# A nanobody against a helical face of a Legionella isomerase

The binder covers a surface formed by two helices of 5-carboxymethyl-2-hydroxymuconate Delta-isomerase from Legionella. Leucine, valine and alanine side chains make a nonpolar patch there, bordered by glutamines, a histidine, two lysines and an arginine.

Target sequence: MPQLLLEYSANVIEKDKVTAVFPLLHAVLSQDLPAQLGNCKSRAVECKDYYIADGQPQQAFILVNLTILAGRSEETLQKVGEKLMAVLRQHFSASLNKLQLQIFLEIDVLEKRYFKITSAEPELKL

Starting nanobody (VHH): QVQLQESGGGLVQPGGSLRLSCAASGTDLSLTLVGWYRQAPGKERELVASILGTDSTYYAESVEGRFTISRDNVKNTLYLQMNSLKPEDTAMYYCRDILKDSWGQGTQVTVSS

This is the structural model for those sequences.
């Protein structure tokens, strides 16, 4: 961990370059959590079926969920969140300018019950 | 260690042009948010322009249409082309890697008749 999920409404203008943002988000996580880069994983999901407020067609969303293990201070998480939001704001600036876009970042902290297997370490370590 | 070295400042007449450069080491400008700030005498530092590793750009309203930010990934160098310079553009200009909280030493731009 860390793990990122980016969900976006299908009307987002930058939809052909959404995943291009992930290397920049991973750079922030690697530097400021910090996290090992090899543990950062991101995915994007286009939401083709969505409804926002009263349903006006220019309304849009981008929801980013960051899941991390416990152990970081509130100051660290605030700084990480602000840097991630700065990247997202600039990358999706066309949608911010032309649509009624809302961008959200949620940081979830997982305290325990996290399990991992890799190709390099295929046995479960308990 | 991030090191940012600005150059290209100087004295220029109103309506003139300057090109600022910022050579970077210890950071990959294609993987960060990097920009130019300026500080005029008696004022706070303000963001002038920024460029994201995905080439998305931002400009302050006071410079839009006159200034152009760009990046050379081979040289790992950030540029600011400043055209149609005005006396109010007089300031110390700083390069900053925004995501790494790193600043250059600054280069003075003076626009005077």
């Amino acid at each position: 961990m860390p793990q990122l999920l980016l969900e976006y409404s299908a009307n987002v203008i930058e939809k052909d370059k959404v995943t291009a943002v992930f290397p920049l988000l991973h750079a922030v996580l690697s530097q400021d959590l910090p996290a090992q880069l090899g543990n950062c994983k991101s995915r994007a999901v286009e939401c083709k079926d969505y409804y926002i407020a009263d349903g006006q067609p220019q309304q849009a969303f981008i929801l980013v969920n960051l899941t991390i293990l416990a152990g970081r201070s509130e100051e660290t998480l605030q700084k990480v969140g602000e840097k991630l939001m700065a990247v997202l704001r600039q990358h999706f600036s066309a949608s911010l300018n032309k649509l009624q876009l809302q961008i959200f970042l949620e940081i979830d902290v997982l305290e325990k019950r996290y399990f991992k297997i890799t190709s390099a370490e295929p046995e479960l370590k308990l | 260690q991030v090191q940012l070295q600005e150059s290209g400042g100087g004295l220029v007449q109103p309506g003139g042009s300057l090109r600022l450069s910022c050579a970077a080491s210890g950071t990959d400008l294609s993987l960060t948010l990097v920009g130019w700030y300026r500080q005029a005498p008696g004022k706070e530092r303000e963001l002038v322009a920024s460029i994201l590793g995905t080439d998305s750009t931002y400009y302050a309203e006071s410079v839009e249409g006159r200034f152009t930010i760009s990046r050379d990934n081979v040289k790992n160098t950030l540029y600011l082309q400043m055209n149609s310079l005005k006396p109010e553009d007089t300031a110390m200009y700083y390069c900053r890697d925004i995501l790494k909280d790193s600043w250059g030493q600054g280069t003075q731009v003076t626009v005077s008749s």

Residues are numbered sequentially along each chain, not by an antibody scheme. All structures and binding effects here come from computation rather than measurement.

At the start, the binder's CDR2 loop lies against target Gln90 and His91, CDR3 reaches from the nonpolar patch to the lysines, and CDR1 makes only light contact. Each mutant carries two swaps in the binder and is compared with the current lead, the best design so far.

## The nonpolar patch and its rim

How does Leu33Gln/Leu99Phe bind compared with the starting design? Leu33 in CDR1 grazes target Ala86 and Gln90. Leu99 in CDR3 rests on target Val28 and Val87, with backbone hydrogen bonds to Gln31 and Lys83.

Prediction: It binds far more weakly, and the starting design remains the lead. No reliable binding pose emerges. A polar group or a bulkier ring may fit poorly beside the patch, but the two effects cannot be separated.

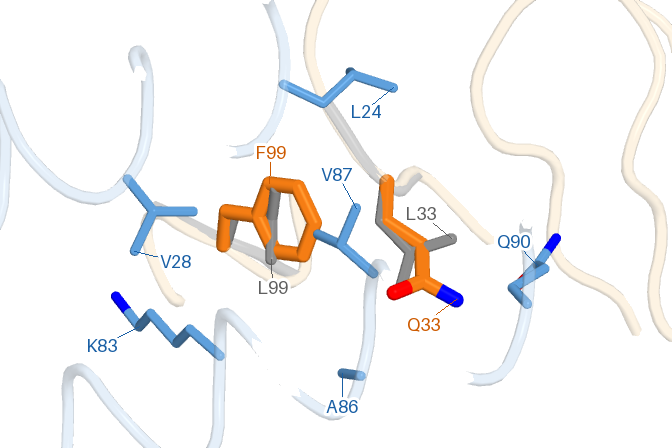
Leu33Gln/Leu99Phe laid onto the starting pose, with old side chains gray, new ones orange, and target residues including Val28, Val87 and Gln90 blue. The close-ups each come from a single predicted structure, whose polar contacts are dashed; the text follows the consensus of the predictions, so the two can differ.

Is Leu31Pro/Tyr58Met predicted to bind less well than the current lead? Leu31 in CDR1 brushes target Pro23, Leu24 and Ala27, while Tyr58 in CDR2 just reaches target Gln90.

Prediction: No, about as well, and the lead is unchanged. Pro31 skims target Leu24, and Met58 settles against target Arg89, Gln90 and Ser93. That added packing may be offset elsewhere: binder Leu52 leaves target Val87, and binder Thr54 loses target Ala20 and its hydrogen bond to His91.

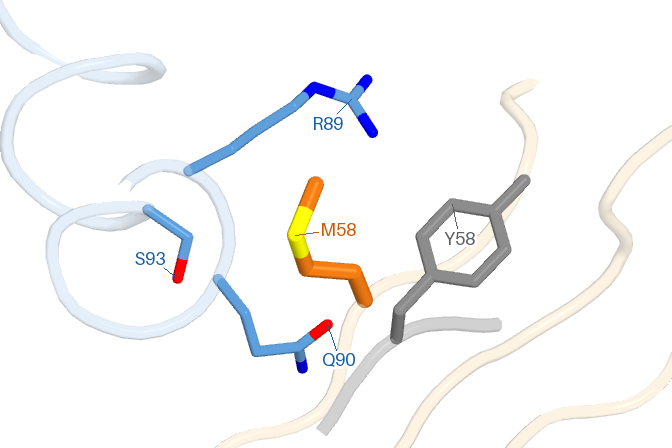
Tyr58Met beside target Arg89, Gln90 and Ser93.

Is there any binding benefit from Ser30Asn/Lys100Arg? Ser30 in CDR1 lightly touches target Leu24, and Lys100 in CDR3 lies against target Gln31.

Prediction: Yes, a computed benefit, and this mutant becomes the lead. Arg100 keeps the packing on target Gln31 and adds a hydrogen bond, plausibly because its guanidinium group offers donors in several directions. Asn30 remains peripheral, but neighbouring binder Leu31 now rests on target Pro23, so either swap could contribute.

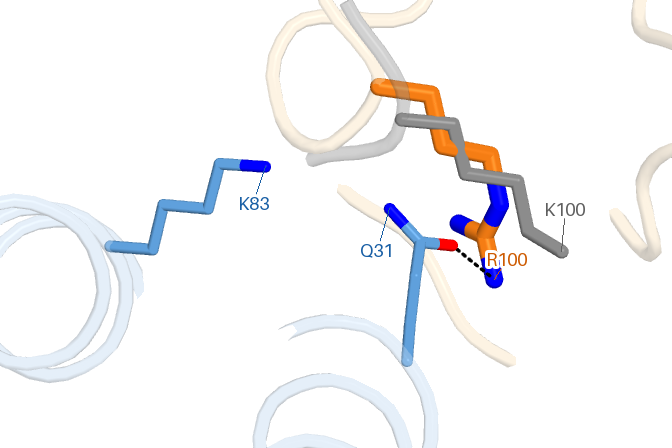
Lys100Arg with target Gln31 and Lys83.

Can I order Leu99Gly/Arg100Tyr without worrying about losing binding? In this lead, Leu99 sits against target Val28, Lys83 and Val87, with a backbone hydrogen bond to Lys83. Arg100 hydrogen-bonds to target Gln31.

Prediction: No, binding likely drops sharply, so neither swap is kept. The mutant cannot be placed on the target with confidence. Glycine removes the side chain covering the valines and makes the loop more flexible, a plausible cause, though tyrosine may add to the loss.

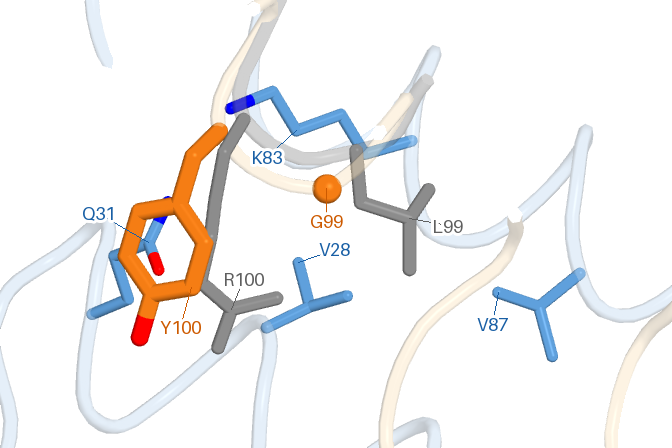
Leu99Gly/Arg100Tyr laid onto the lead's pose, near target Val28, Gln31, Lys83 and Val87.

## The charged border and the periphery

How does Tyr58Glu/Asp101Glu bind compared with the current lead? Tyr58 only grazes target Gln90. Asp101 in CDR3 pairs with target Lys79 and Lys83 in the starting model, but has no steady contact in this lead.

Prediction: It binds more tightly, and both swaps carry forward. Glu58 forms a salt bridge with target Arg89 and leans on Gln90. Glu101 bridges to target Lys79 and Lys83 and packs against the latter. Both acids complement positive charges, and glutamate's extra methylene probably brings the lysines within easier reach. Their separate contributions are unknown.

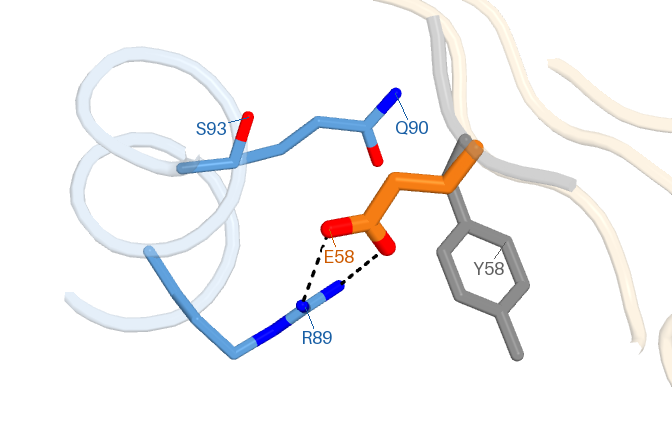
Tyr58Glu with target Arg89, Gln90 and Ser93.

Is Thr57Ile/Glu58Tyr expected to bind less well than the current lead? Thr57 in CDR2 brushes target Gln90, while Glu58 rests on that glutamine and pairs with target Arg89.

Prediction: Yes, much less well, and the lead stands. Ile57 and Tyr58 both merely skim target Gln90. The salt bridge disappears, and binder Leu31, Thr54 and Leu99 lose packing on target Pro23, Leu24 and Lys83, respectively. Losing the charge pair is a likely cause, although isoleucine may also disturb the loop.

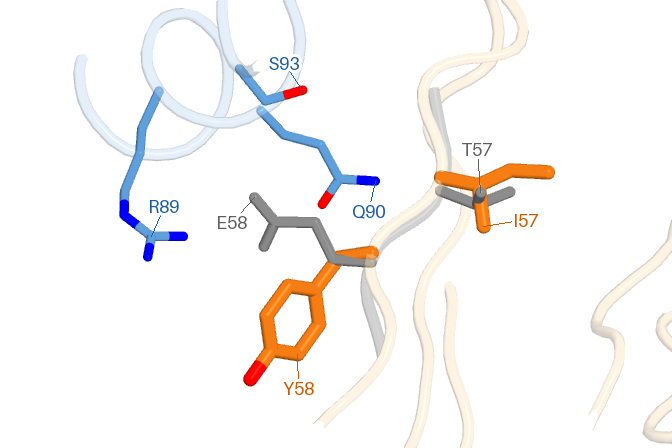
Thr57Ile/Glu58Tyr near target Arg89, Gln90 and Ser93.

Is there any binding benefit from Asn30Arg/Val34Thr? Both positions lie in CDR1, where Asn30 just reaches target Leu24 and Val34 has no steady target contact.

Prediction: Yes, a benefit is expected, and this mutant takes over as the lead. Arg30 still only grazes target Leu24, and Thr34 makes no consistent contact. The contacts do not explain this gain.

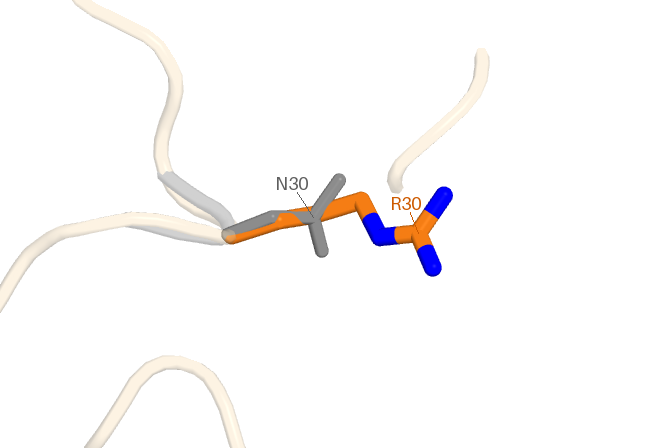
Asn30Arg, with no target residue close enough to be drawn.

## Around target Gln90, Val87 and Lys83

Can I order Ser50Gln/Leu52Thr without worrying about losing binding? In CDR2, Ser50 makes hydrogen bonds to target Gln90, one through the backbone. Leu52 nestles among target Leu24, Val87, Gln90 and His91.

Prediction: No, binding likely falls steeply, and the lead is retained. Gln50 still hydrogen-bonds to target Gln90 and packs against it, but the backbone bond is gone. Thr52 keeps only target Gln90, while binder Thr54 and Glu58 also lose packing. Threonine is probably too short and polar to span both helices as leucine does, though the larger Gln50 may share responsibility.

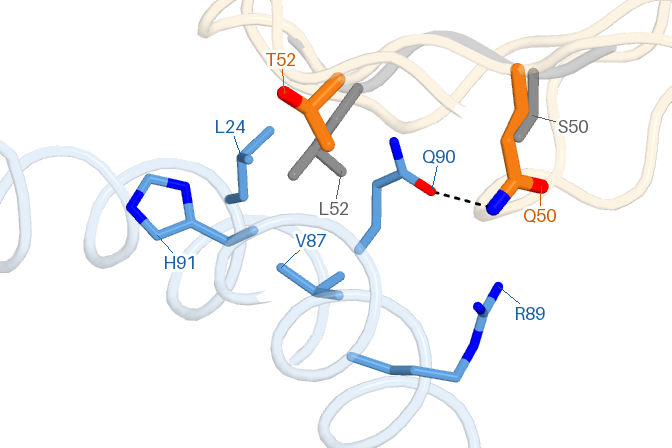
Ser50Gln/Leu52Thr among target Leu24, Val87, Gln90 and His91.

How does Leu52Ile/Leu99Phe bind compared with the current lead? Leu52 contacts target Leu24, Val87, Gln90 and His91, and Leu99 lies on target Lys83 and Val87.

Prediction: It binds far more weakly and is set aside. Ile52 loses target Leu24 and Val87. Phe99 adds target Val28 and Ala86, yet binder Glu101 loses its salt bridge to target Lys83. Isoleucine branches nearer the backbone and phenylalanine is bulkier, which suggests that shape matters here as well as hydrophobicity.

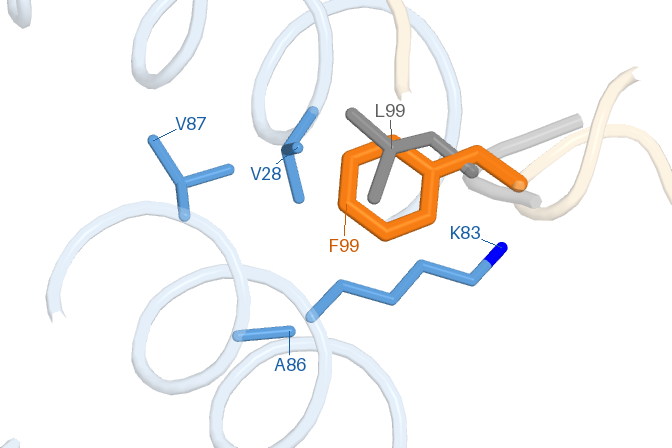
Leu99Phe with target Val28, Lys83, Ala86 and Val87.

Is Ser56Gly/Arg100Ser predicted to bind less well than the current lead? Ser56 in CDR2 sits against target Gln90 and hydrogen-bonds to it through both backbone and hydroxyl. Arg100 packs against and hydrogen-bonds to target Gln31.

Prediction: Yes, far less well, so the lead stays. Gly56 keeps only the backbone bond, and Ser100 scarcely reaches target Gln31 and Lys83. Each shortening removes packing and a side-chain hydrogen bond, and either could account for the decline.

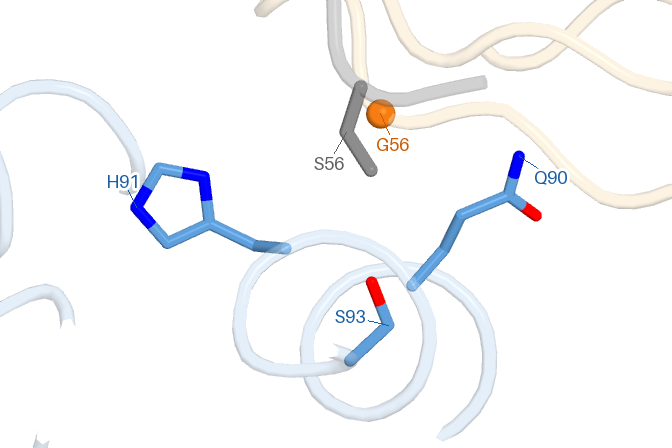
Ser56Gly beside target Gln90, His91 and Ser93.

Is there any binding benefit from Glu58Tyr/Glu101Asp? These swaps restore the starting residues where Glu58 pairs with target Arg89 and Glu101 with target Lys79 and Lys83.

Prediction: None. It is a large modelled liability, and the glutamates stay. Tyr58 only brushes target Arg89 and Gln90, Asp101 has no steady partner, and binder Leu31 slips off target Pro23. Since aspartate retains the charge, the missing lysine bridges suggest that reach matters too.

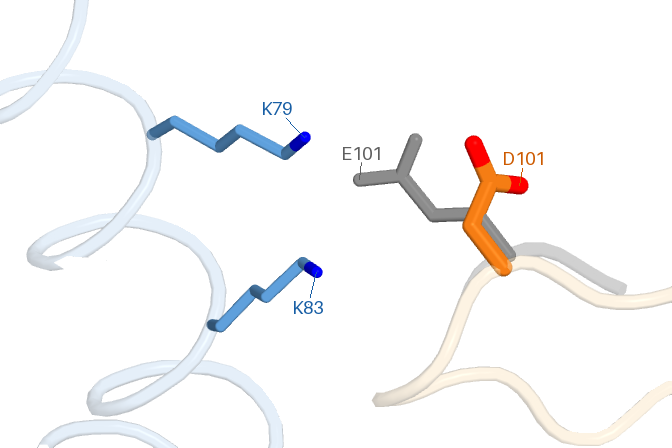
Glu101Asp with target Lys79 and Lys83.

## The flanks of the two helices

Can I order Leu33Arg/Thr57Arg without worrying about losing binding? Leu33 makes only glancing contact with target Ala86 and Gln90, as Thr57 does with target Gln90.

Prediction: No, binding likely drops a great deal, and neither swap is adopted. The model finds no convincing pose. Two long, positive side chains may crowd the interface or be repelled by target Arg89, so a light contact need not mean room to spare.

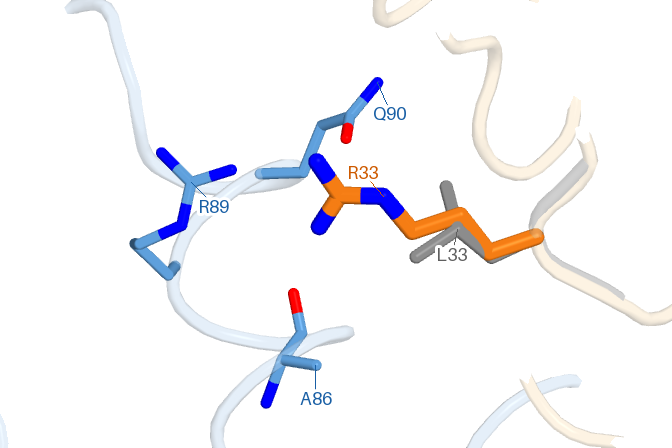
Leu33Arg laid onto the lead's pose, near target Ala86, Arg89 and Gln90.

How does Thr32Arg/Ser56Pro bind compared with the current lead? Thr32 in CDR1 skims target Leu24, and Ser56 hydrogen-bonds to target Gln90.

Prediction: It binds much more weakly, leaving the lead in place. With no dependable pose, the reason is uncertain. Proline lacks both serine's hydroxyl and its backbone NH and may bend CDR2, while arginine may fit poorly near nonpolar target Leu24.

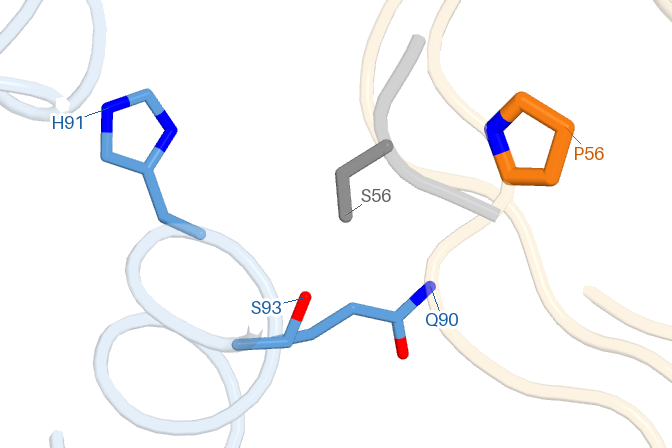
Ser56Pro laid onto the lead's pose, beside target Gln90, His91 and Ser93.

Is Leu31Met/Arg100Tyr expected to bind less well than the current lead? Binder Leu31 rests on target Pro23, and Arg100 engages target Gln31.

Prediction: Yes, less well, and it is not carried forward. Met31 adds target Ala27. Tyr100 hydrogen-bonds to target Gln31 and Asp32 and packs against Asp32 and Lys83. However, binder Glu101 loses both lysine salt bridges. The ring may interfere with its neighbour's charge pairing, at a cost that the new contacts do not repay.

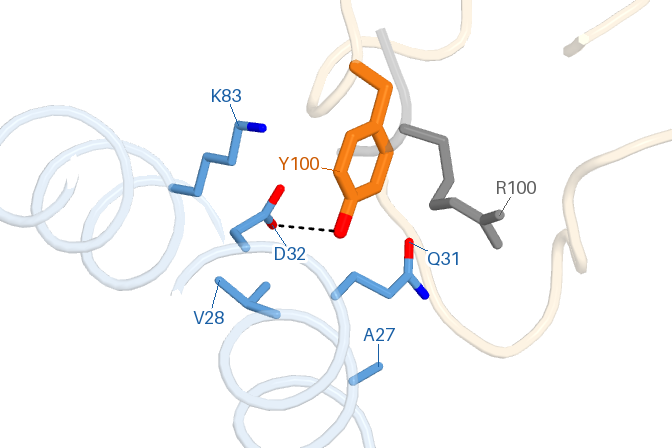
Arg100Tyr among target Ala27, Val28, Gln31, Asp32 and Lys83.

Is there any binding benefit from Gly53Ala/Thr54Asp? In CDR2, Gly53 grazes target Leu24. Thr54 lies against target Ala20, Leu24 and His91 and hydrogen-bonds to the histidine.

Prediction: None. A severe loss is expected, and the lead is unchanged. The mutant has no well-defined placement. Aspartate would press a charge against a largely nonpolar spot, and alanine may hinder a turn that glycine permits. Either could be responsible.

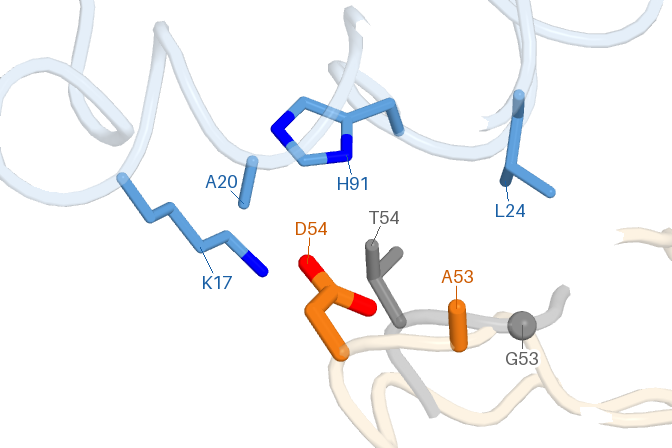
Gly53Ala/Thr54Asp with target Lys17, Ala20, Leu24 and His91.

Can I order Leu99Lys/Arg100Ser without worrying about losing binding? Leu99 covers target Val87 and Lys83, with a backbone hydrogen bond to the lysine, while Arg100 holds target Gln31.

Prediction: No, binding likely weakens greatly, so the lead remains. The binder adopts a different pose, with Lys99 against target Pro34, Ala35 and Gln36, and Ser100 just reaching target Gln36 and Asn39. A positive charge probably suits neither target Val87 nor Lys83, and serine gives up arginine's reach.

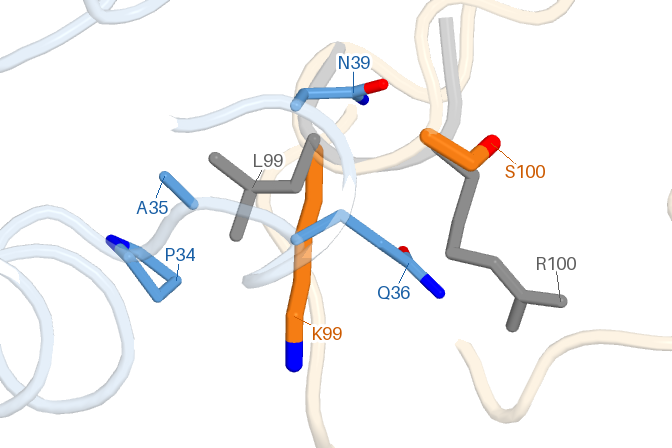
Leu99Lys/Arg100Ser near target Pro34, Ala35, Gln36 and Asn39, with the lead laid onto the mutant's pose.

How does Thr32Ser/Glu58Asp bind compared with the current lead? Thr32 brushes target Leu24, and Glu58 pairs with target Arg89 while leaning on Gln90.

Prediction: It binds about as the lead does, and the lead is kept. Ser32 still grazes target Leu24. Asp58 preserves the salt bridge without the packing, which suggests that charge matters more than length here. Elsewhere, binder Leu33 gains packing on target Ala86, and binder Glu101 comes close to the like charge of target Asp32.

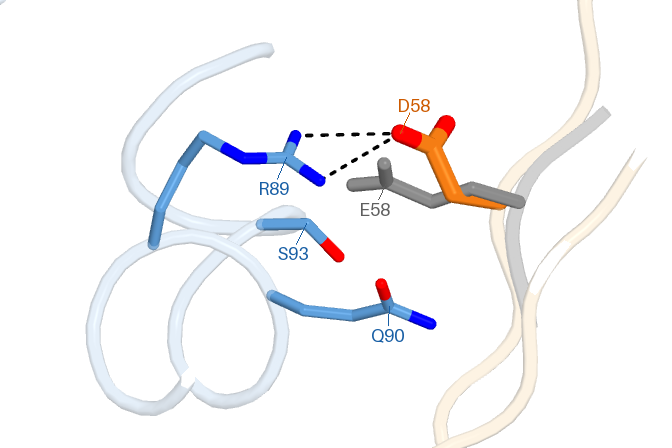
Glu58Asp beside target Arg89, Gln90 and Ser93.

## The whole interface

The best design overall is Ser30Arg/Val34Thr/Tyr58Glu/Lys100Arg/Asp101Glu. It is predicted to bind far better than the starting nanobody, with moderate confidence in the modelled interface.

Final sequence: QVQLQESGGGLVQPGGSLRLSCAASGTDLRLTLTGWYRQAPGKERELVASILGTDSTEYAESVEGRFTISRDNVKNTLYLQMNSLKPEDTAMYYCRDILRESWGQGTQVTVSS

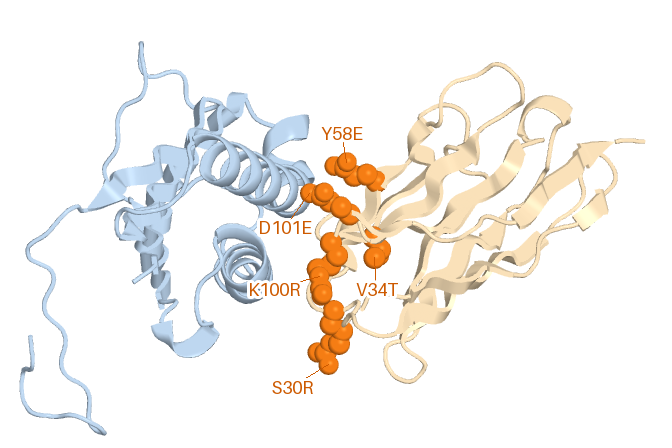
The final complex, with the target pale blue, the binder pale orange, and side chains that differ from the start shown as orange spheres.

Because the swaps come in pairs, preferences at single positions are inferences. The predictions favor leucines at binder positions 52 and 99, covering the patch around target Leu24 and Val87. Beside them, the small hydroxyl side chains of binder Ser50, Thr54 and Ser56 supply hydrogen bonds to target Gln90 and His91.

At the border, the predictions favor an acid of either length at binder position 58 for target Arg89, glutamate at 101 for target Lys79 and Lys83, and arginine at 100 for target Gln31. Binder Arg30 and Thr34 are favored together, for no evident structural reason.

The predictions argue against reshaping or charging the two central leucines, stripping CDR2 of its hydroxyls, putting bulky positive residues at binder positions 32, 33 or 57, and trading salt bridges for extra packing.